Client: The target is sperm flagellar protein 1-like from the obscura group, possibly just one domain. Its site is a mostly helical surface mixing hydrophobic and charged side chains.

Target: MSGFRVLDEEDRQMLISWLKEHNIELNHRTRTELRDAFAVAKICKRIHPDLVDLQVYTPRCSMTQMLNNWKIFNDRVLKKLDLNLSNLMLKELAGGAACAIESILYKLMTTEYALKRGEGKLTLAKKPLDRH

Starting minibinder: PPKFSDTELRFWLHEFKKVARRDRARGRSGAALRDAADLVDDNAELAAALIARLRRVGVQDDDEALFLRNLEESLPEWRARNA

Predicted starting complex, target first:
């Protein structure tokens, strides 16, 4: 049983548009590259440069080494973004499950737009929200 | 170059529609009125960009009309606070 939800069509089209802005097309070749967390870490470095140190990764092709890169990326980056993944989810990503990589990339897109939303604010305390 | 790309503006519109659909499915009237402020986090520049896009492209359904109304209602207060 997959630990990731399948994106609906509207979410998937949004993701495709966002990936194009990052010069990425999802096809057989790029999906194979994205089995290695190093490829995702490069995307994430552009969004969250202070969170990502690319020197800790060695680009890899074996399942065992790709899974190790995902564990490093999860521990160093995803946990800090509140996107911590279980071991099952990491295995799905290293194994190339299509719904897994689409889901994690969508979550990264969400973090970029939330970051850019926050850039227009002063350093003052956040305004209280009606719903609390 | 524009501060907010078209994809980014479409993302926030898409997020509002998802919340509005959820609230209707759960019978929670009024929640969507507050969600425009929550989604843009009082960012006056983002709100103005969303308003401009909605006016230029036109609203396509009642959810988009609601979002536009909420943003327009809130924007003067946000600009005064962020001035």
């Amino acid at each position: 049983m997959s630990g990731f939800r399948v994106l609906d069509e509207e979410d998937r089209q949004m993701l495709i548009s966002w990936l194009k802005e990052h010069n990425i097309e999802l096809n057989h070749r790029t999906r194979t590259e994205l089995r290695d967390a190093f490829a995702v870490a490069k995307i994430c470095k552009r969004i969250h440069p202070d969170l990502v140190d690319l020197q800790v990764y060695t680009p890899r092709c074996s399942m065992t080494q790709m899974l190790n890169n995902w564990k490093i990326f999860n521990d160093r980056v995803l946990k800090k973004l509140d996107l911590n993944l279980s071991n099952l989810m990491l295995k799905e990503l290293a194994g190339g499950a299509a719904c897994a990589i689409e889901s994690i990339l969508y979550k990264l897109m969400t973090t970029e737009y939330a970051l850019k939303r926050g850039e227009g604010k002063l350093t003052l305390a956040k305004k209280p929200l009606d719903r609390h | 170059p524009p501060k907010f790309s078209d994809t980014e503006l479409r993302f926030w519109l898409h997020e509002f529609k998802k919340v509005a659909r959820r609230d209707r499915a759960r019978g929670r009237s009024g929640a969507a009125l507050r969600d425009a402020a929550d989604l843009v986090d009082d960012n006056a520049e983002l709100a103005a960009a969303l308003i401009a896009r909605l006016r230029r492209v036109g609203v396509q359904d009642d959810d988009e009309a609601l979002f536009l109304r909420n943003l327009e209602e809130s924007l003067p207060e946000w600009r005064a606070r962020n001035a």

Consultant: All structures and outcomes here are computed, with no experimental confirmation. Each variant substitutes binder residues in the incumbent, the best design so far, and is compared with it.

Client: Will R34→K with L39→W bind worse? Only L39 makes steady contact, a backbone hydrogen bond to target R117.

Consultant: Yes, predicted binding is worse. W39 rests against target L124, the binder shifts, and its S5 loses a hydrogen bond to target E21. The bulky ring may displace it.

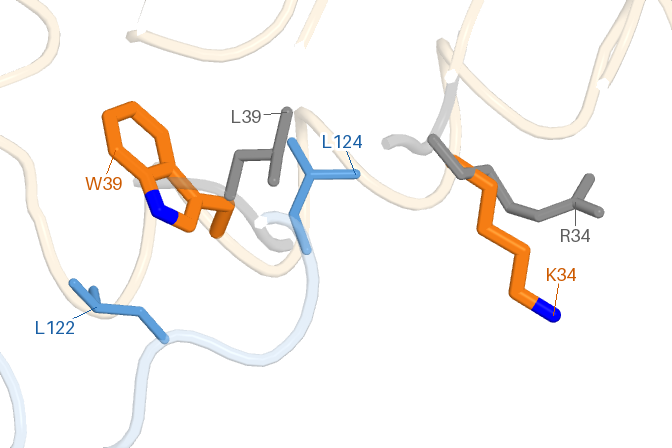
L39→W and R34→K with target L122 and L124; old side chains are gray, new ones orange and target residues blue. In every panel, a dashed line is a polar contact in that particular model; some don't hold up in repeat predictions, and the text doesn't count them.

Client: Is L39→I with E64→D and N70→L beneficial, detrimental or neutral? Again, only L39 touches the target.

Consultant: Beneficial in the prediction, so this becomes the incumbent. I39 keeps the backbone bond and the others stay off the interface, leaving the gain unexplained.

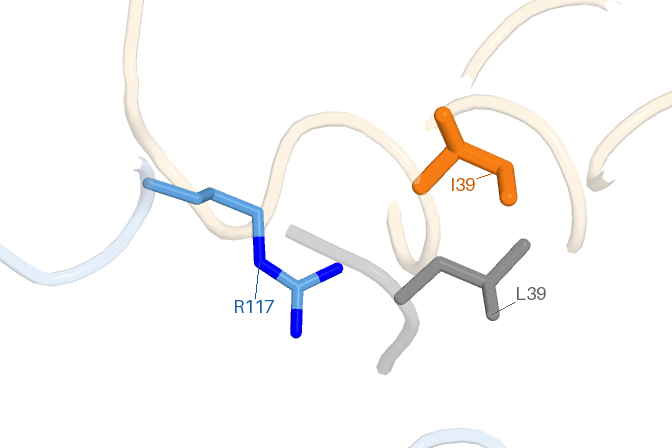
L39→I with target R117.

Client: Where would E8→D, F11→N and I39→V move binding? E8 meets target Y113 and K116; F11 meets target M14, M109, T110 and Y113; I39 bonds to target R117.

Consultant: Far downward, as modelled, with no reliable placement. Losing F11's hydrophobic packing is a plausible cause, though it is not isolated.

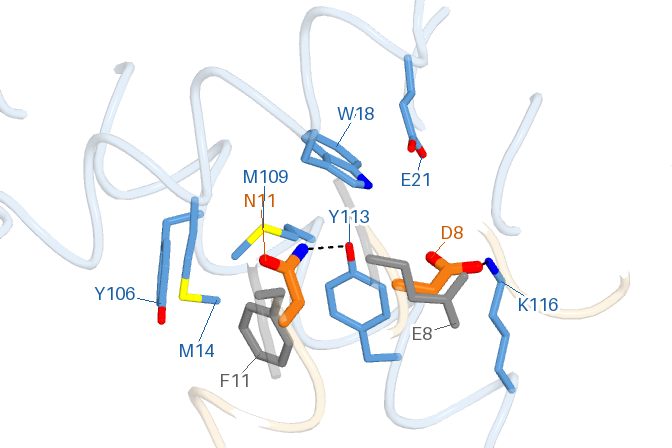
F11→N and E8→D with target M14, M109, Y113 and K116.

Client: Will I39→F, D42→N and L46→R bind worse? I39 and L46 contact target R117, while D42 grazes target K121.

Consultant: Yes, far worse by prediction. F39, N42 and R46 contact target R117, K121 and K116 respectively, but binder W12 loses target A114. Extra positive charge may suit this basic patch poorly.

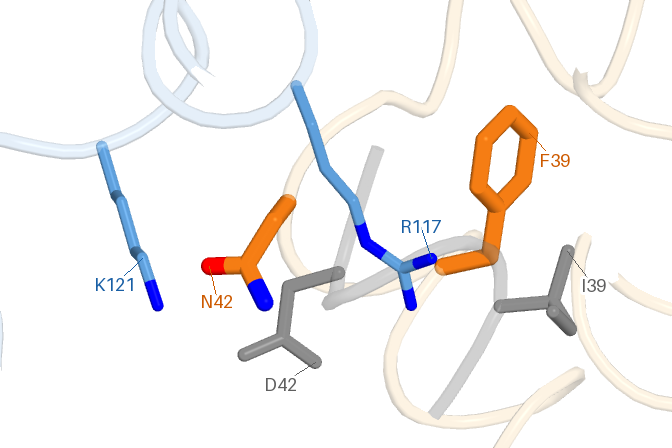
D42→N and I39→F with target R117 and K121.

Client: How would you label W12→V with R28→M? W12, in helix 1, lies against target Y113, A114 and R117; loop residue R28 has no steady partner.

Consultant: Strongly detrimental to predicted binding. V12 only brushes target R117, and M28 stays unengaged. Valine probably removes broad packing without replacing it.

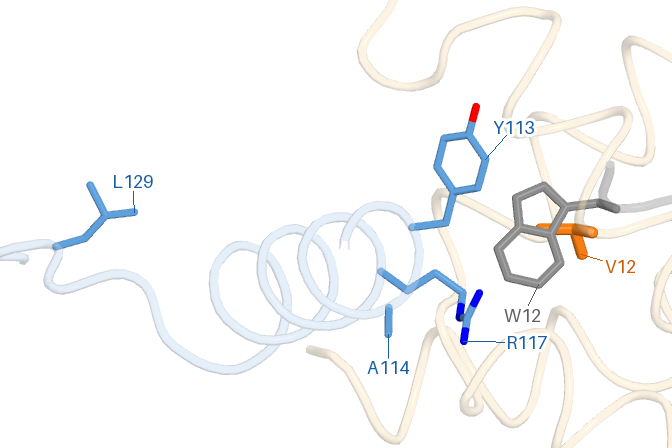
W12→V with target Y113, A114 and R117.

Client: Suppose the incumbent acquires E15→M and K18→W. E15 hydrogen-bonds to target Y106, and K18 forms a salt bridge with target D11.

Consultant: Expected binding falls sharply. M15 meets target T110 and Y113, and W18 target Y106 and T110, but binder T7, E8 and R10 lose contacts. The new packing may pull helix 1 out of position.

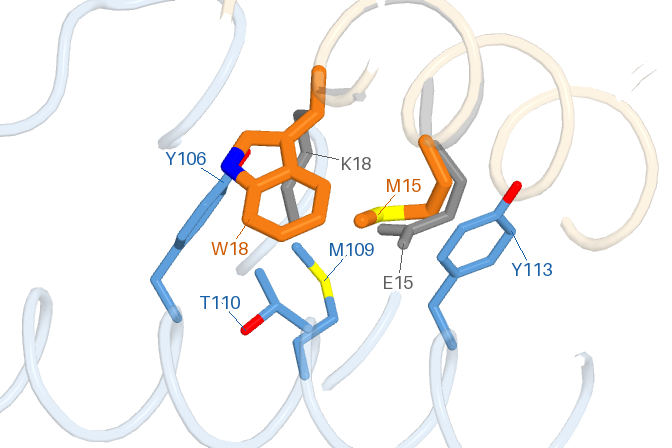
K18→W and E15→M with target Y106, T110 and Y113.

Client: Do R26→I, I39→L and V40→R weaken binding? R26 has no steady partner; I39 bonds to target R117, which V40 grazes.

Consultant: Yes, greatly, in the prediction. L39 and R40 make only glancing contacts, and the shifted pose brings binder E15 near target D11. Repulsion between those acids may contribute.

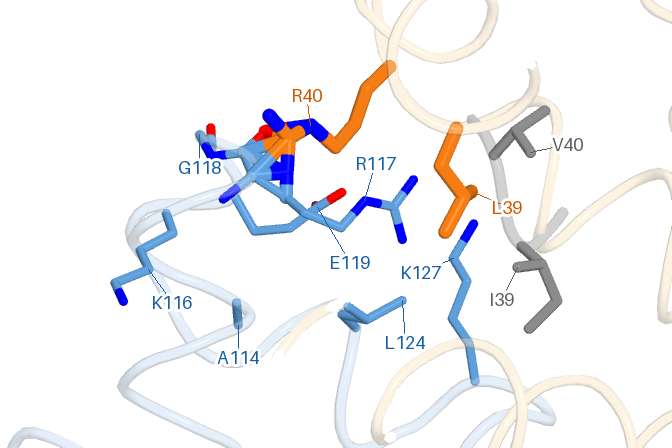
V40→R and I39→L with target R117 and L124.

Client: Choose a label for E8→N with L46→E. E8 lies against target Y113 and K116, and L46 against target R117.

Consultant: Strongly detrimental, as computed. No dependable pose emerges, perhaps because packing is disturbed on two binder helices at once.

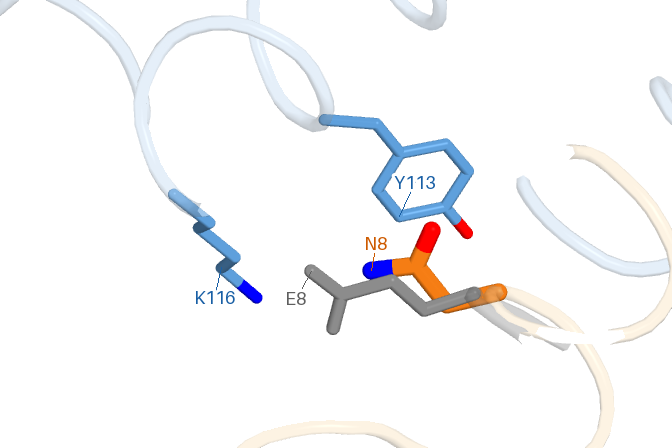
E8→N with target Y113 and K116.

Client: Which way would E15→K with L46→K go? E15 bonds to target Y106, and L46 touches target R117.

Consultant: Far downward in predicted binding. K15 has no steady partner. K46 bonds to target R117's backbone, but binder N43 loses its own bond there as the pose shifts. Added positive charge may unsettle the fit.

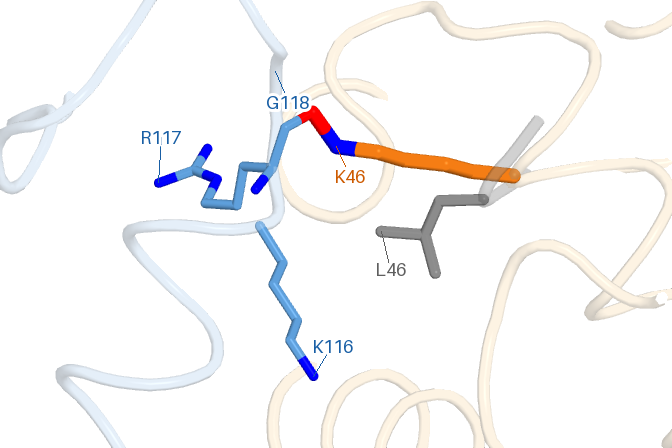
L46→K with target K116, R117 and G118.

Client: Will R10→E, H14→F and L46→A bind worse? R10 contacts target M14 and S17, H14 target E10 and D11, and L46 target R117.

Consultant: Yes, far worse as modelled, with no trustworthy pose. Likely contributors are lost hydrogen bonds to target S17 and D11, and a new acid near an acidic patch.

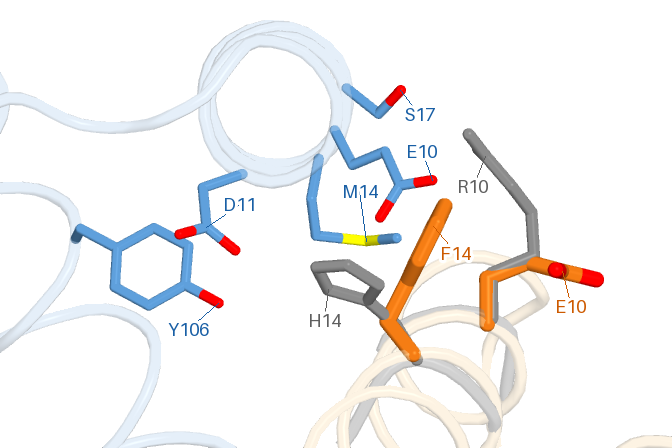
H14→F and R10→E with target E10, D11, M14 and S17.

Client: Is W12→E with A31→E beneficial, detrimental or neutral? W12 covers target Y113, A114 and R117; A31 is off the interface.

Consultant: Neutral by prediction, so the incumbent stays. E12 forms a salt bridge with target R117, and binder H14 gains a hydrogen bond to target Y106. Charge pairing may offset the lost packing, something valine cannot offer.

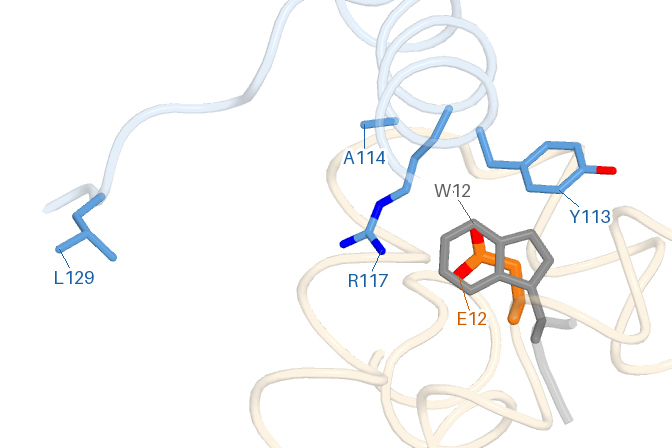
W12→E with target Y113, A114 and R117.

Client: Where would W12→V, D41→E and L46→H take binding? All three original residues contact target R117, with D41 forming a salt bridge.

Consultant: Steeply downward, as computed. V12 and E41 lack steady contacts, and H46 only skims target R117. That arginine seems to lose too many partners.

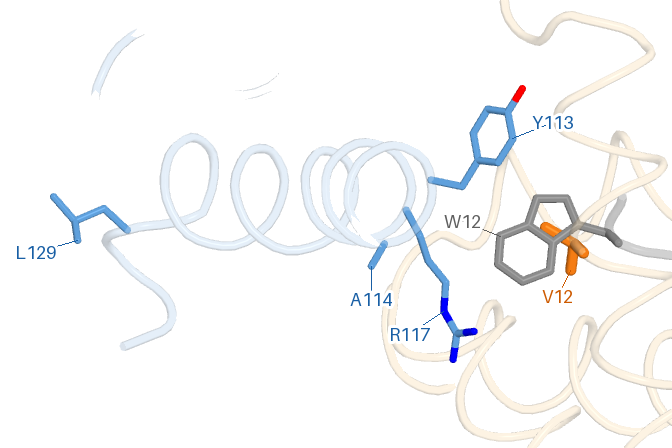
W12→V with target Y113, A114 and R117.

Client: Is binding worse with R28→L, V40→Y and N43→Q? R28 is unengaged, V40 grazes target R117, and loop residue N43 bonds to that arginine's backbone.

Consultant: Yes, predicted binding is far worse. Y40 leans on target R117, but the pose shifts, and binder Q43 and L46 lose contact with it. The larger side chains may disrupt the fit.

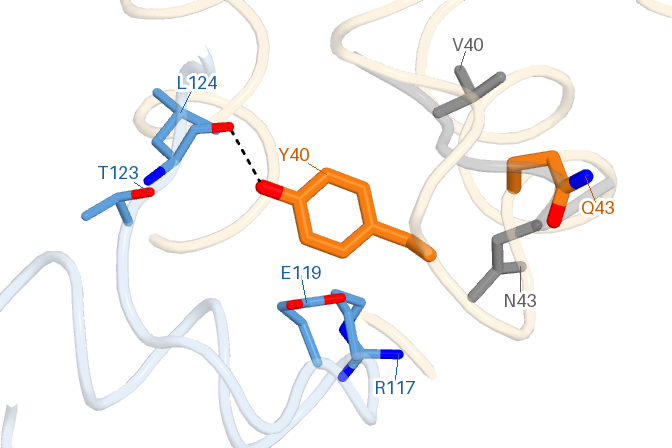
V40→Y and N43→Q with target R117 and L124.

Client: What label fits F11→Y, R26→E and V40→I? F11 sits among target M14, M109, T110 and Y113; the others make little or no contact.

Consultant: Strongly detrimental in the prediction. Y11 keeps those neighbours, while binder W12 loses target A114. The hydroxyl may be costly to bury, but the contacts hardly explain so large a drop.

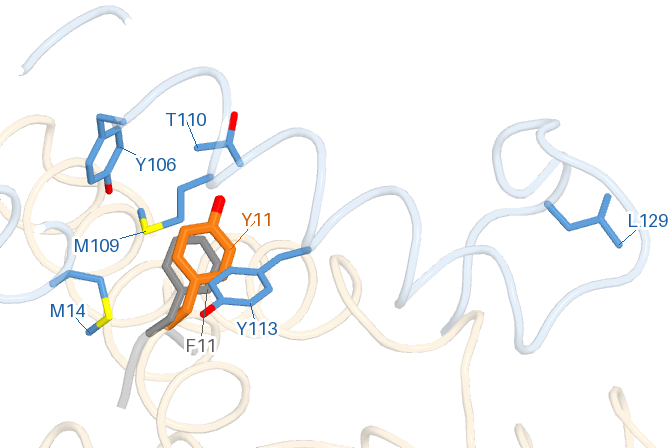
F11→Y with target M14, M109, T110 and Y113.

Client: If the incumbent acquires E15→I and A44→P, where does binding move? E15 bonds to target Y106; A44, in helix 3, has no steady partner.

Consultant: Upward, as predicted, making this the incumbent. I15 only brushes target Y106, but binder H14 now bonds to it, and binder K18 gains target D8. Removing an acid near target D11 may help, though proline's share is unknown.

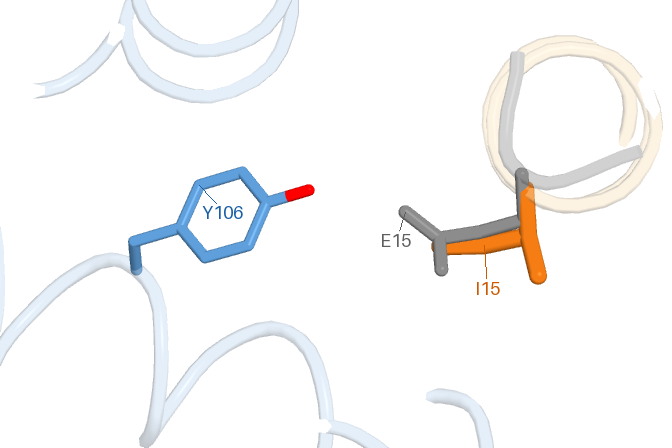
E15→I with target Y106.

Client: Will E8→R, K18→R and R21→K bind worse? E8 touches target Y113, K18 pairs with target D8 and D11, and R21 with target E10.

Consultant: Yes, far worse as modelled. R8 pairs with target E112, and R18 with target D8, E10 and D11, but K21 disengages and the binder shifts. Extra salt bridges apparently cannot make up for the altered fit.

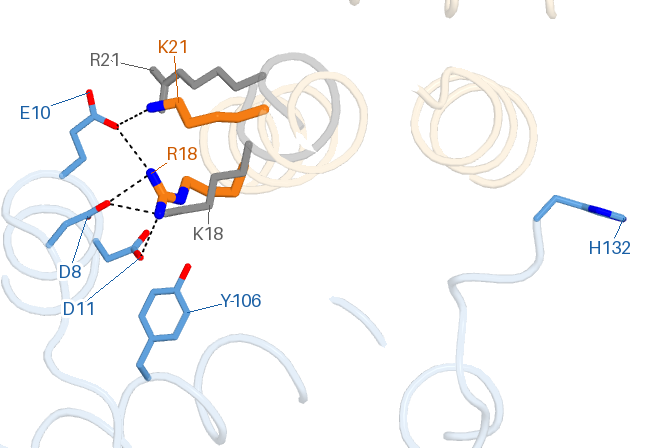
K18→R and R21→K with target D8, E10 and D11.

Client: How do you classify R10→S, F11→L and D42→P? R10 contacts target M14 and S17, F11 covers the hydrophobic patch, and D42 now pairs with target R117.

Consultant: Strongly detrimental to expected binding, with no reliable placement. Smaller side chains probably sacrifice packing, and proline cannot form the salt bridge.

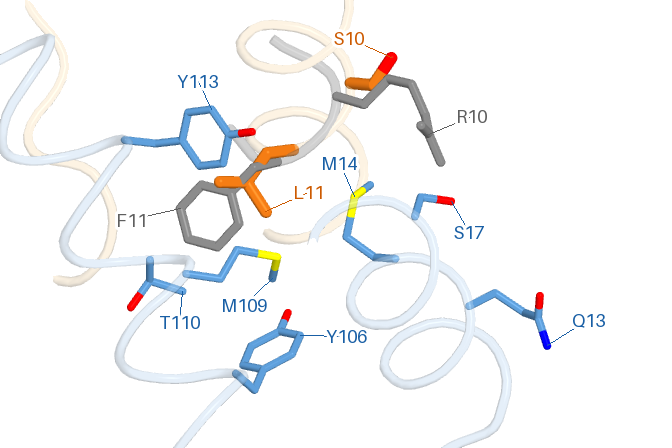
F11→L and R10→S with target M14, S17, M109 and Y113.

Client: Which direction for S5→K with E8→W? Loop residue S5 hydrogen-bonds to target E21, and E8 touches target Y113.

Consultant: Far downward, by prediction. W8 lies against target Y113 and K116, but K5 scarcely reaches target E21, and binder T7 and R10 lose contacts. Added bulk may pry this end of helix 1 away.

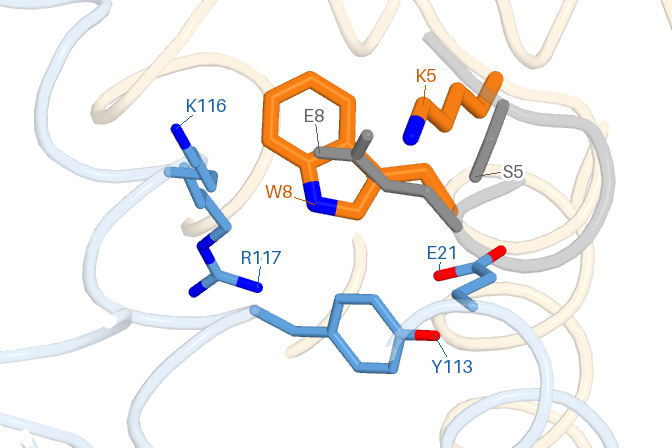
E8→W and S5→K with target E21, Y113 and K116.

Client: Will D41→E with D42→L bind worse? D41 now has no steady partner, while D42 pairs with target R117.

Consultant: No, about equally in the prediction, so the incumbent stays. L42 nestles against target R117, G118 and L122, while binder I39 loses its packing. Hydrophobic contact may replace the salt bridge.

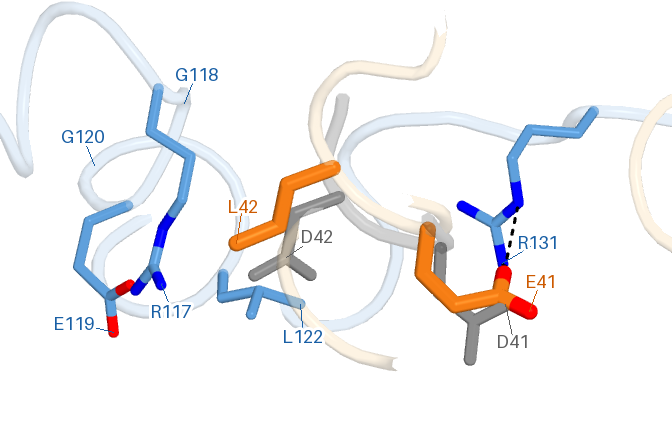
D42→L and D41→E with target R117, G118 and L122.

Client: Which design is best overall?

Consultant: The one carrying E15→I, L39→I, A44→P, E64→D and N70→L. Its predicted binding is far better than the start's, and its interface is confidently modelled.

Final design: PPKFSDTELRFWLHIFKKVARRDRARGRSGAALRDAADIVDDNPELAAALIARLRRVGVQDDDDALFLRLLEESLPEWRARNA

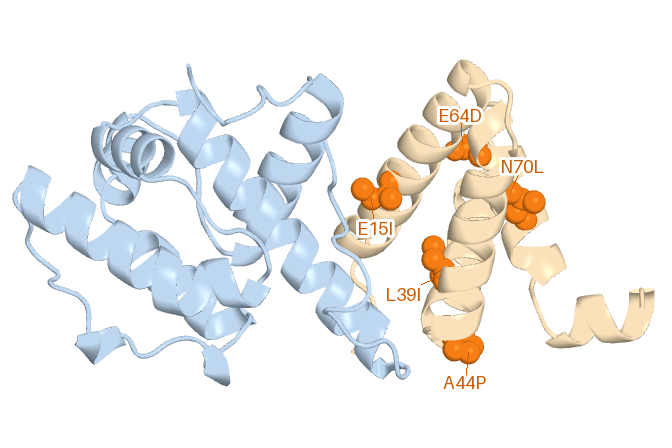
The final complex, with the target pale blue, the binder pale orange and substituted side chains as orange spheres.

Client: What does this target want from a binder?

Consultant: The predictions favor an interface built on binder helix 1, with phenylalanine at 11 against target M14, M109, T110 and Y113. Polar partners flank it: binder S5 and T7 for target E21, binder R10 for target S17, and binder H14 for target D11 and Y106. Binder E8 rests on target Y113, while the basic K18 and R21 meet target D8, D11 and E10. Isoleucine appears to suit position 15, at least alongside P44.

They also favor surrounding target R117 with binder W12, I39, D42, N43 and L46. Positions 12 and 42 seem to accept either broad packing or an acid. They disfavor variants that replace F11 or L46, put valine at 12, or add bulky side chains at 39 or 40, and new contacts rarely pay when the pose shifts. Because the substitutions come in groups, each single-position preference remains an inference.